# Changes to an antibody Fv against a thioesterase domain-containing protein

The target is a thioesterase domain-containing protein from Alphaproteobacteria.

Target: MNSFNKSDIMALLKSVFAPWVQDLKLQVTEINNKDVQFYLPENDNLVRSGGDGPPVICGQAIASAADTCCVLALTAINKKFRNCTTVDMTNHFMRPLSNTGIEINVEILSNGRKMAVLRANFKNKSGKLAATAICSFAYLDT

Starting Fv, numbered sequentially along each chain: VH: EVQLVESGGGLVQPGGSLRLSCAASGFDVDVKGISWVRQAPGKGLEWVASIQLLLDKIDYADSVKGRFTISADTSKNTAYLQMNSLRAEDTAVYYCARSEPVSGILDLWGQGTLVTVSS VL: DIQMTQSPSSLSASVGDRVTITCRASQDIDDYLAWYQQKPGKAPKLLIYSADSLQSGVPSRFSGSGSGTDFTLTISSLQPEDFATYYCQQLYSDVFTFGQGTKVEIK

Predicted complex (target, then binder):
């Protein structure tokens, strides 16, 4: 059984995902048995400045990062890419996320023969949970 | 197991140099940061330096800037604190601690190594 | 640099007492504050991060509150193992600073 390392995951990001998703510059930082850690670097292009509020990372970037990180996490846990499609995603934005770099933890909640369910958790700069997403996927190779 | 082990402390004369090591196990120093925090005898905690390779970021306290250099060797999973031009006021127990890459929170500490600077 | 001032410098208390320690920042640091416990001869241990979030494995009698400049660590019912020195630390700026510490002693 081959090890499937961080560079294999990064190669998949470049080969499978749309160019604007690649521009997020997501990095995989740690692969564990039931979760995978990612880092979303600072990126001024993701910042939304609305009204009188402070600038924050836009919700579309968070949702895109969640979807992308979940697919990458499945690939890491499976130690191979399995073609899959997003069935549903529910995002909860609980606290603002500043443009400071964002740590993302993806937990594998269920990984069955046909379906997988994951949770992506986004920490703000102070270390508090600021956003979460529950994402489900259907494998297309069965 | 997740741990940090400091080494390299000892007795040194004023103006001398010393290199401390912080060996990490159970996590990678290229994705988690290392900070050095010192505590002079009977005194409080003083942050000294931090390295965050993931962010390409190194920071120093004003009291040590220009004299101390923090570095890391990812092949050995070890951080270092090179201390030059040592002064009596640098006498302390030196702790290394793991710091979260963005927040800097110190969630894992070594047991410390004593540095004594005296004639 | 951001200065962190703890109050009191020391206090005496009995087992079962409610203990409150405060930390004041010289400028607004949002909730970028951590609390550490240190027993004599031991390394510090993280208790609270993000001003009010309890670190895994820390007993629920510890709690933190505050944002901006004024922060509080509370021990709801002091236990024998809680006699220690407590430090706050700001994590807002790149120059991280600790408070001077608060020693909690047995009465």
């Amino acid at each position: 059984m081959n090890s499937f390392n961080k560079s294999d995951i990064m190669a998949l990001l470049k080969s499978v995902f749309a160019p604007w998703v690649q521009d997020l510059k997501l990095q995989v930082t740690e692969i564990n048995n039931k979760d995978v850690q990612f880092y979303l670097p600072e990126n001024d292009n993701l910042v939304r400045s609305g009204g009188d509020g402070p600038p924050v990372i836009c919700g579309q970037a968070i949702a895109s990062a969640a979807d992308t990180c979940c697919v990458l996490a499945l690939t890491a846990i499976n130690k191979k890419f399995r073609n899959c499609t997003t069935v549903d995603m529910t995002n909860h934005f609980m606290r603002p996320l500043s443009n400071t770099g964002i740590e993302i933890n993806v937990e594998i909640l269920s990984n069955g023969r046909k379906m997988a369910v994951l949770r992506a958790n986004f920490k703000n700069k102070s270390g508090k949970l600021a956003a979460t997403a529950i994402c489900s996927f259907a494998y297309l190779d069965t | 197991e997740v741990q940090l082990v400091e080494s390299g402390g000892g007795l040194v004369q004023p103006g001398g140099s010393l290199r401390l090591s912080c060996a990490a196990s159970g996590f990678d120093v290229d994705v988690k940061g290392i900070s050095w925090v010192r505590q002079a005898p009977g005194k409080g905690l003083e942050w000294v330096a931090s390295i965050q390779l993931l962010l390409d970021k190194i920071d120093y306290a004003d009291s040590v800037k220009g004299r101390f250099t923090i570095s890391a060797d990812t092949s050995k999973n070890t951080a270092y604190l090179q201390m030059n031009s040592l002064r009596a006021e640098d006498t302390a127990v030196y702790y290394c601690a793991r710091s979260e890459p963005v927040s800097g929170i110190l969630d894992l500490w070594g047991q410390g190594t004593l540095v004594t600077v005296s004639s | 640099d951001i200065q962190m001032t703890q109050s009191p410098s020391s206090l005496s208390a009995s087992v079962g007492d409610r203990v409150t320690i405060t930390c004041r920042a010289s400028q607004d640091i949002d909730d970028y504050l951590a609390w550490y416990q240190q027993k004599p001869g031991k390394a510090p241990k993280l208790l609270i991060y993000s001003a009010d979030s309890l670190q895994s494995g820390v007993p629920s009698r510890f709690s933190g509150s505050g944002s901006g400049t004024d922060f509080t660590l509370t021990i709801s019912s002091l236990q024998p193992e809680d006699f220690a020195t407590y430090y706050c630390q700001q994590l807002y700026s790149d120059v991280f600073t600790f408070g001077q510490g608060t020693k909690v002693e047995i009465k």

All structures and outcomes here are model predictions, untested by experiment.

## Step 1: VH V31T/Q52Y and VL Y32F

VH V31 in CDR-H1 rests against target T29, VH Q52 in CDR-H2 has no stable partner, and VL Y32 in CDR-L1 lies against target K125 and S126. Per the model, the changes probably impair recognition severely. The variant cannot be placed reliably, so the cause is unresolved and the starting design remains the parent.

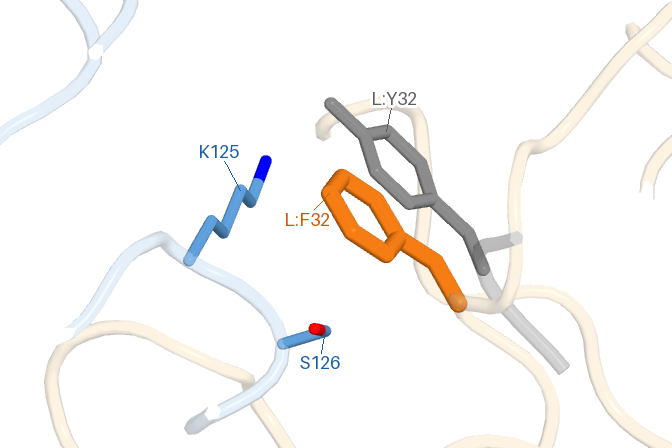
VL Y32F near target K125 and S126, with the old side chain gray, the new one orange and target residues blue. Only one of the repeated predictions is pictured each time, with dashes for its possible hydrogen bonds; the discussion ignores those that don't recur across predictions.

## Step 2: VH V102A and VL S50N/D52Y

VH V102 in CDR-H3 contacts target G101 and K125. In CDR-L2, VL S50 hydrogen-bonds to target S126 and K128, and VL D52 forms a salt bridge with that lysine. The predicted verdict is strongly destabilizing for binding. No dependable complex emerges; lost packing and a lost charge pair may both contribute.

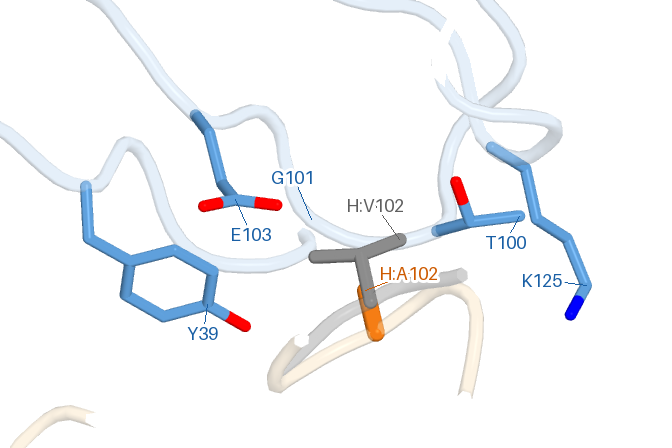
VH V102A, overlaid on the parent's pose, near target Y39, G101, E103 and K125.

## Step 3: VH L54Y/L55F/P101D

Both CDR-H2 leucines contact target Y39, VH L54 also reaches target T29, and VH P101 adjoins target E103. In this variant, predicted recognition is much poorer. Its placement is uncertain, though bulky rings or an acid near target E103 could be responsible.

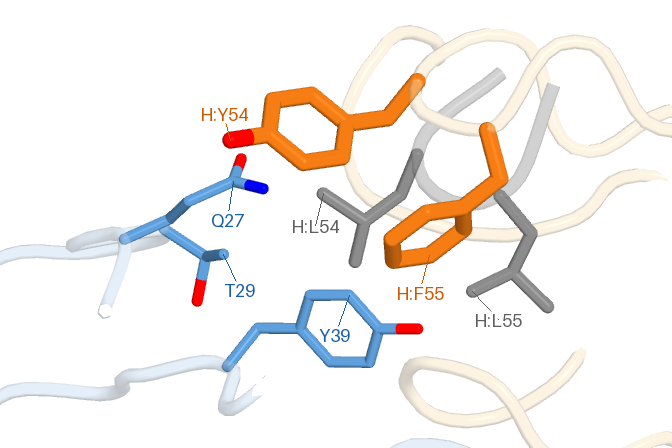
VH L54Y/L55F, overlaid on the parent's pose, near target Q27, T29 and Y39.

## Step 4: VH V31T and VL Y32H

VH V31 contacts target T29, and VL Y32 contacts target K125 and S126. The pair gives a better predicted binder, which becomes the parent. VH T31 keeps its packing and adds a hydrogen bond to the target T29 backbone, VL H32 keeps both contacts, and VH D30 gains a salt bridge with target K6. Threonine's hydroxyl on a valine-sized side chain plausibly helps, although neither change is tested alone.

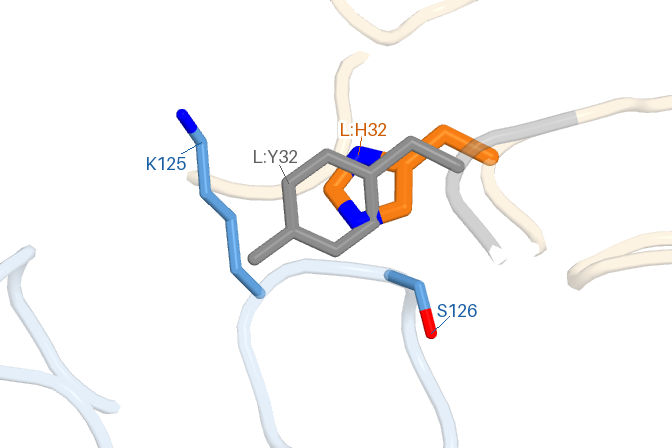
VL Y32H near target K125 and S126.

## Step 5: VL Y49D

The framework residue VL Y49 only grazes target G127. With aspartate introduced, predicted affinity is compromised, and the parent stays. VL D49 brushes target S126 and VH V102 gains contact with target Y39, neither of which explains the loss.

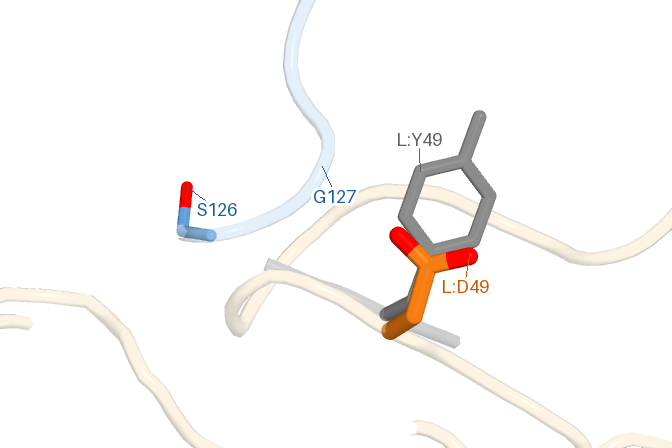
VL Y49D near target S126 and G127.

## Step 6: VH S103H

VH S103 in CDR-H3 sits against target S126. Per the model, histidine probably weakens recognition greatly. No reliable binding mode is found, suggesting that the ring is too large for this spot.

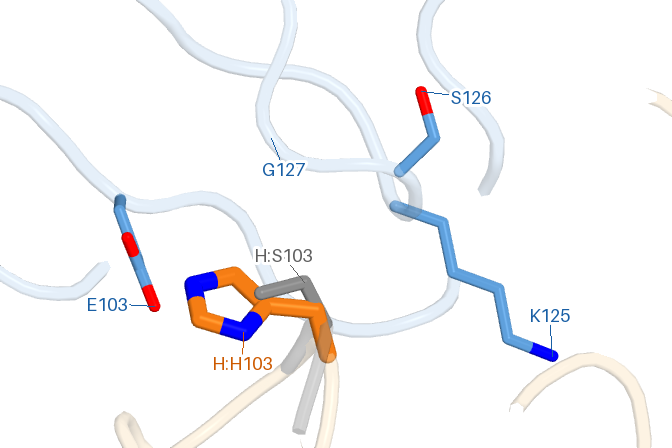
VH S103H near target E103, K125, S126 and G127.

## Step 7: VH E100R/L106S and VL H32Y

VH E100 pairs with target K123 but lies near the like-charged target E103. VH L106 has no stable partner, and VL H32 contacts target K125 and S126. The predicted verdict is roughly neutral for binding, so the parent stays. Neither new VH residue engages the target, while VL Y32 keeps histidine's contacts. VH K32 gains a salt bridge with target E30, and VH S103 loses target S126. Gains and losses may cancel.

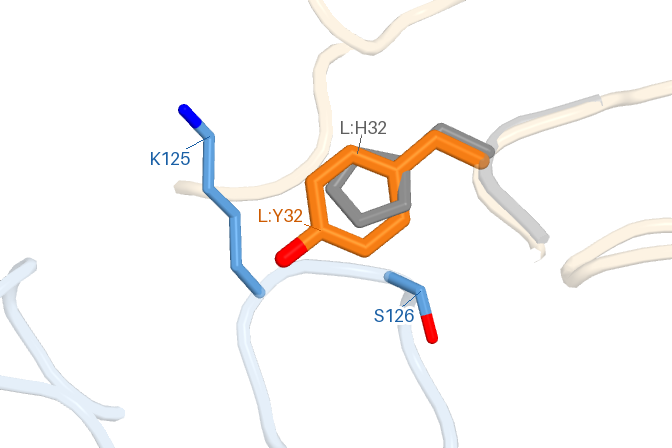
VL H32Y near target K125 and S126.

## Step 8: VH S103N

VH S103 again starts against target S126. In the asparagine variant, predicted recognition is far poorer. VH N103 still reaches that serine and contacts appear elsewhere, so the contacts do not account for the drop. Together with step 6, it suggests little room for a larger side chain.

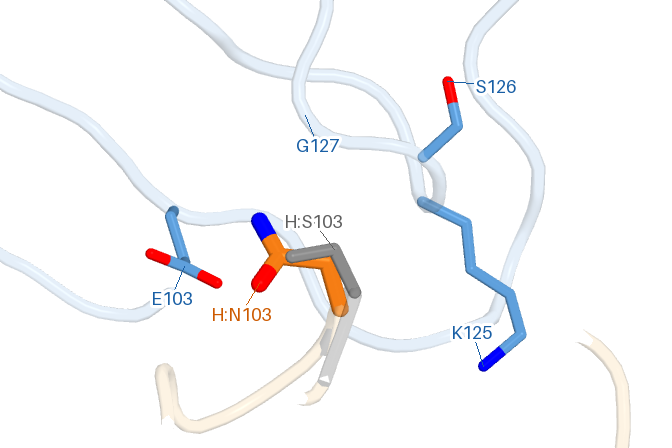
VH S103N near target E103, K125, S126 and G127.

## Step 9: VH E100S

VH E100 is attracted by target K123 and repelled by target E103. Serine makes a better predicted binder and is carried forward. VH S100 hydrogen-bonds to target E103, VH K32 engages target E30 and Q37, and VH V102 reaches target Y39, although VH L54 loses target T29. Trading repulsion for a hydrogen bond apparently outweighs the lost salt bridge.

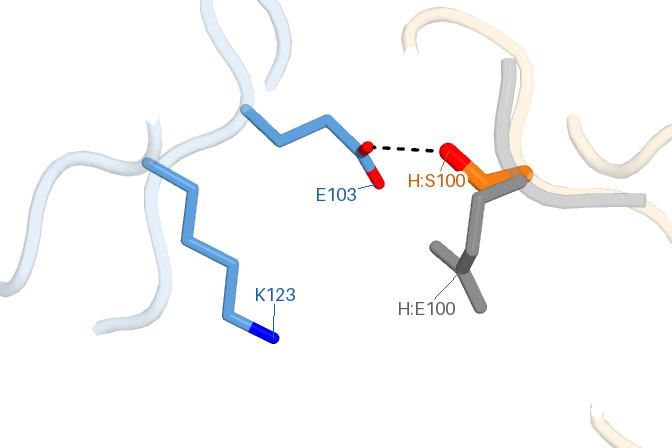
VH E100S near target E103 and K123.

## Step 10: VH S99D/S100R and VL D30S

VH S100 hydrogen-bonds to target E103, whereas VH S99 and VL D30 make no lasting contact. Introduced together, the changes lower predicted affinity and are dropped. VH R100 loses the bond and approaches the like-charged target K123, and VH V102 loses target E103. With opposite target charges nearby, either charge at VH 100 may meet repulsion, though the other changes could also matter.

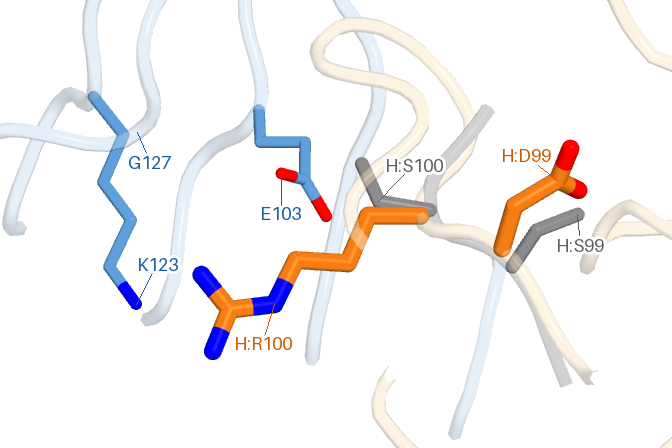
VH S99D/S100R near target E103, K123 and G127.

## Step 11: VH T31Q/L54I/S103E

VH T31 hydrogen-bonds to target K6 and the target T29 backbone, VH L54 contacts target Y39, and VH S103 contacts target S126. Per the model, the set probably damages recognition badly. The complex is too uncertain to interpret, but enlarging VH S103 is a suspect, given steps 6 and 8.

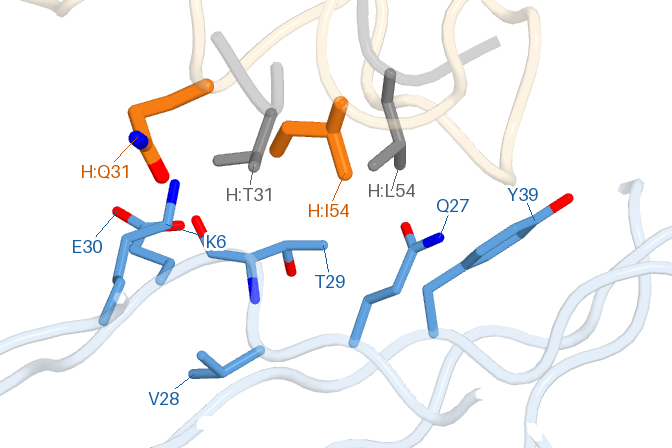
VH T31Q/L54I near target K6, Q27, T29 and Y39.

## Step 12: VH L55E and VL H32Y

VH L55 leans on target Y39, and VL H32 on target K125 and S126. The predicted effect on binding is about neutral, and the parent is retained. VL Y32 preserves its contacts. VH E55 hydrogen-bonds to target Y39 and the target E42 backbone but sits near E42's negative charge. VH K57 pairs with target E42, while VH D30, T31 and K32 each lose a polar link, probably offsetting the gains.

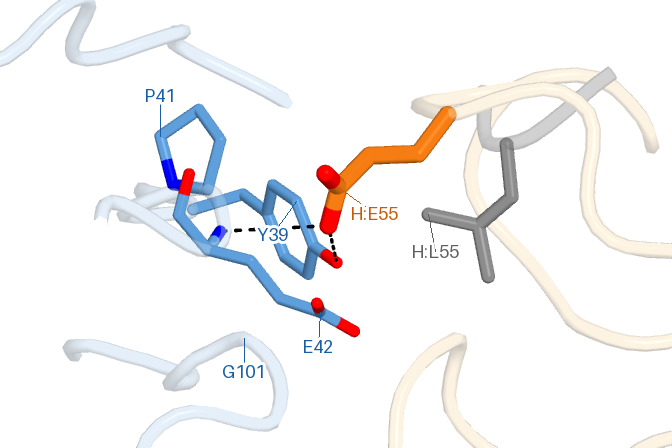
VH L55E near target Y39, P41 and E42.

## Step 13: VH L54I/L55R/L106S

VH L54 and L55 both contact target Y39, and VH L106 has no consistent partner. In this variant, predicted recognition is better, making it the parent. VH I54 spans target Q27 and Y39, VH R55 forms a salt bridge with target E42, and VH S106 remains unengaged. Broader packing and complementary charge are likely reasons, but their shares cannot be separated.

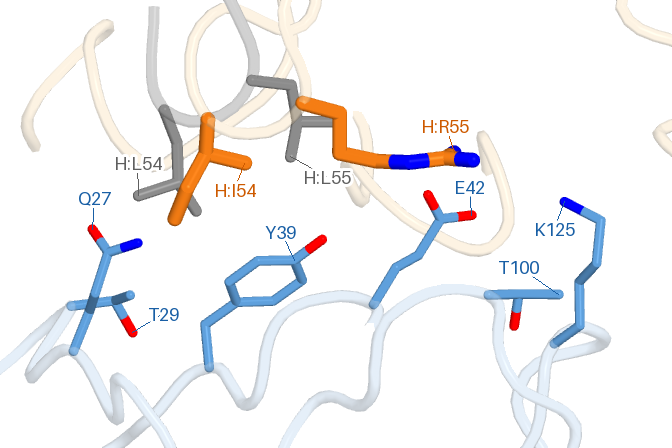
VH L54I/L55R near target Q27, Y39 and E42.

## Step 14: VH I54S/S100Y and VL S53E

VH I54 contacts target Q27 and Y39, VH S100 bonds to target E103, and VL S53 skims target K128. The result is a much worse predicted binder. Without a credible complex, reduced packing at VH 54 and crowding at VH 100 remain conjectures.

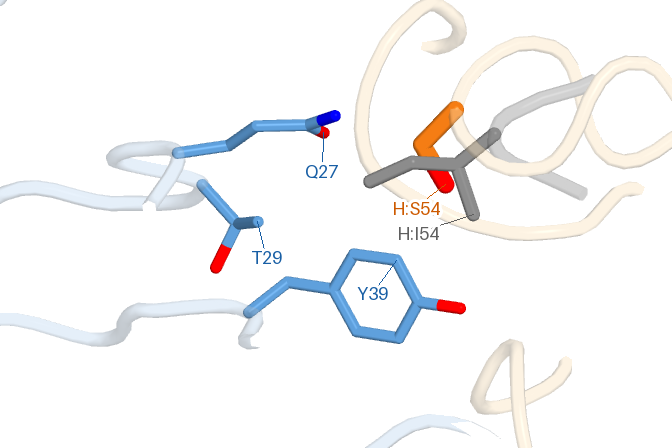
VH I54S near target Q27, T29 and Y39.

## Step 15: VH S100K and VL D31H

VH S100 hydrogen-bonds to target E103, while VL D31 hydrogen-bonds to target S126 and pairs with target K128. With both replaced, predicted affinity falls sharply. VH K100 hardly reaches target E103, and VL H31 merely rests against target K128. Losing all three polar interactions probably explains the decline.

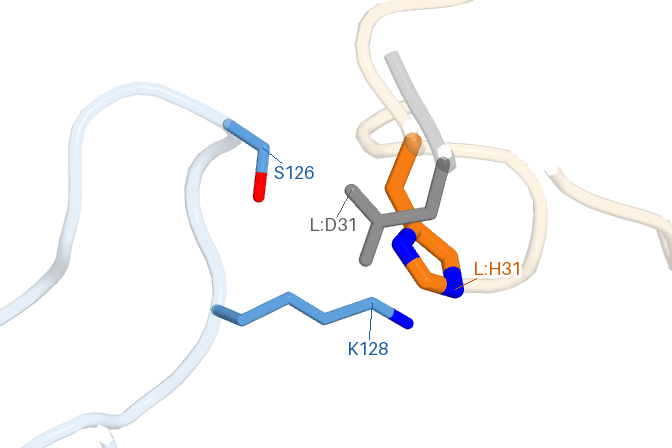
VL D31H near target S126 and K128.

## Step 16: VH S103I and VL D52E/S53G

VH S103 contacts target S126, VL D52 pairs with target K128, and VL S53 lightly touches that lysine. Per the model, these changes probably erode recognition severely. VH I103 contacts target S126 and G127, VL E52 keeps the salt bridge, VL G53 has no partner, and VH K32 loses its bond to target Q37. Bulk at VH 103 is again a plausible cause, though not isolated here.

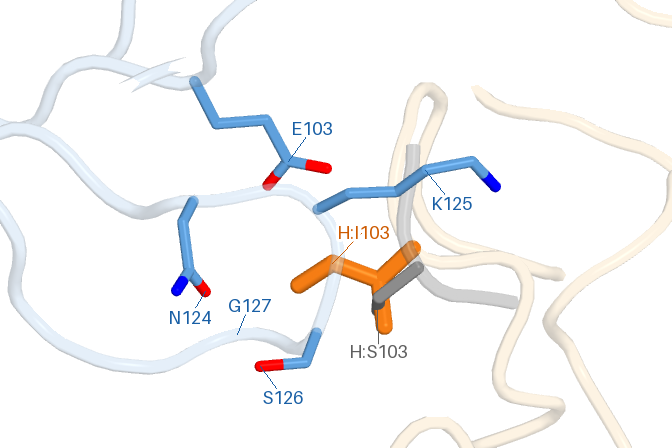
VH S103I near target E103, K125, S126 and G127.

## Final design

The best design comes from step 13 and carries VH V31T/L54I/L55R/E100S/L106S and VL Y32H. Its interface is confidently modelled, and its predicted binding is far better than at the start.

Final Fv: VH: EVQLVESGGGLVQPGGSLRLSCAASGFDVDTKGISWVRQAPGKGLEWVASIQLIRDKIDYADSVKGRFTISADTSKNTAYLQMNSLRAEDTAVYYCARSSPVSGISDLWGQGTLVTVSS VL: DIQMTQSPSSLSASVGDRVTITCRASQDIDDHLAWYQQKPGKAPKLLIYSADSLQSGVPSRFSGSGSGTDFTLTISSLQPEDFATYYCQQLYSDVFTFGQGTKVEIK

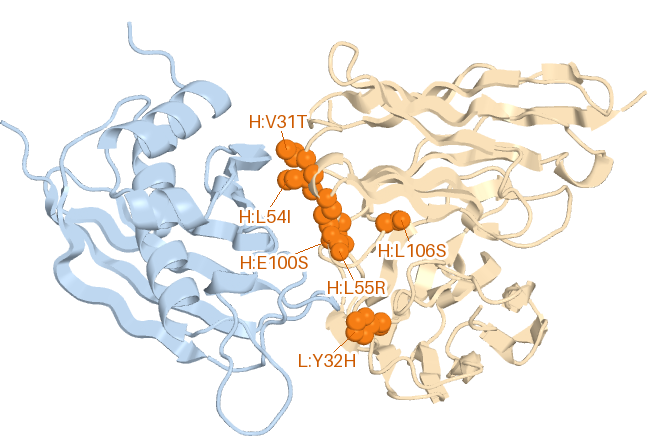
The final complex, with the target pale blue, the binder pale orange and side chains that differ from the start as orange spheres.

## What the target wants

Along the target's strands and nearby K6 and E42, the predictions favor complementary charges: VH D28 for target K6, VH K32 for target E30 and VH R55 for target E42. They also favor threonine at VH 31 to bond with the target T29 backbone, and aliphatic packing from VH I54 and V102 around target Y39. Small, neutral serine at VH 100 suits target E103 better than glutamate does.

At the target's K125–K128 loop, the favored design keeps acids at VL 31 and 52 for target K128, serines at VL 50 and VH 103 against target S126, and a ring at VL 32, where histidine is not clearly superior to tyrosine. The predictions argue most clearly against enlarging VH S103, and also against aspartate at VL 49. Charged or bulky residues at VH 100 and removal of the VL acids that pair with target K128 look unfavorable too, though that evidence comes mostly from combined changes.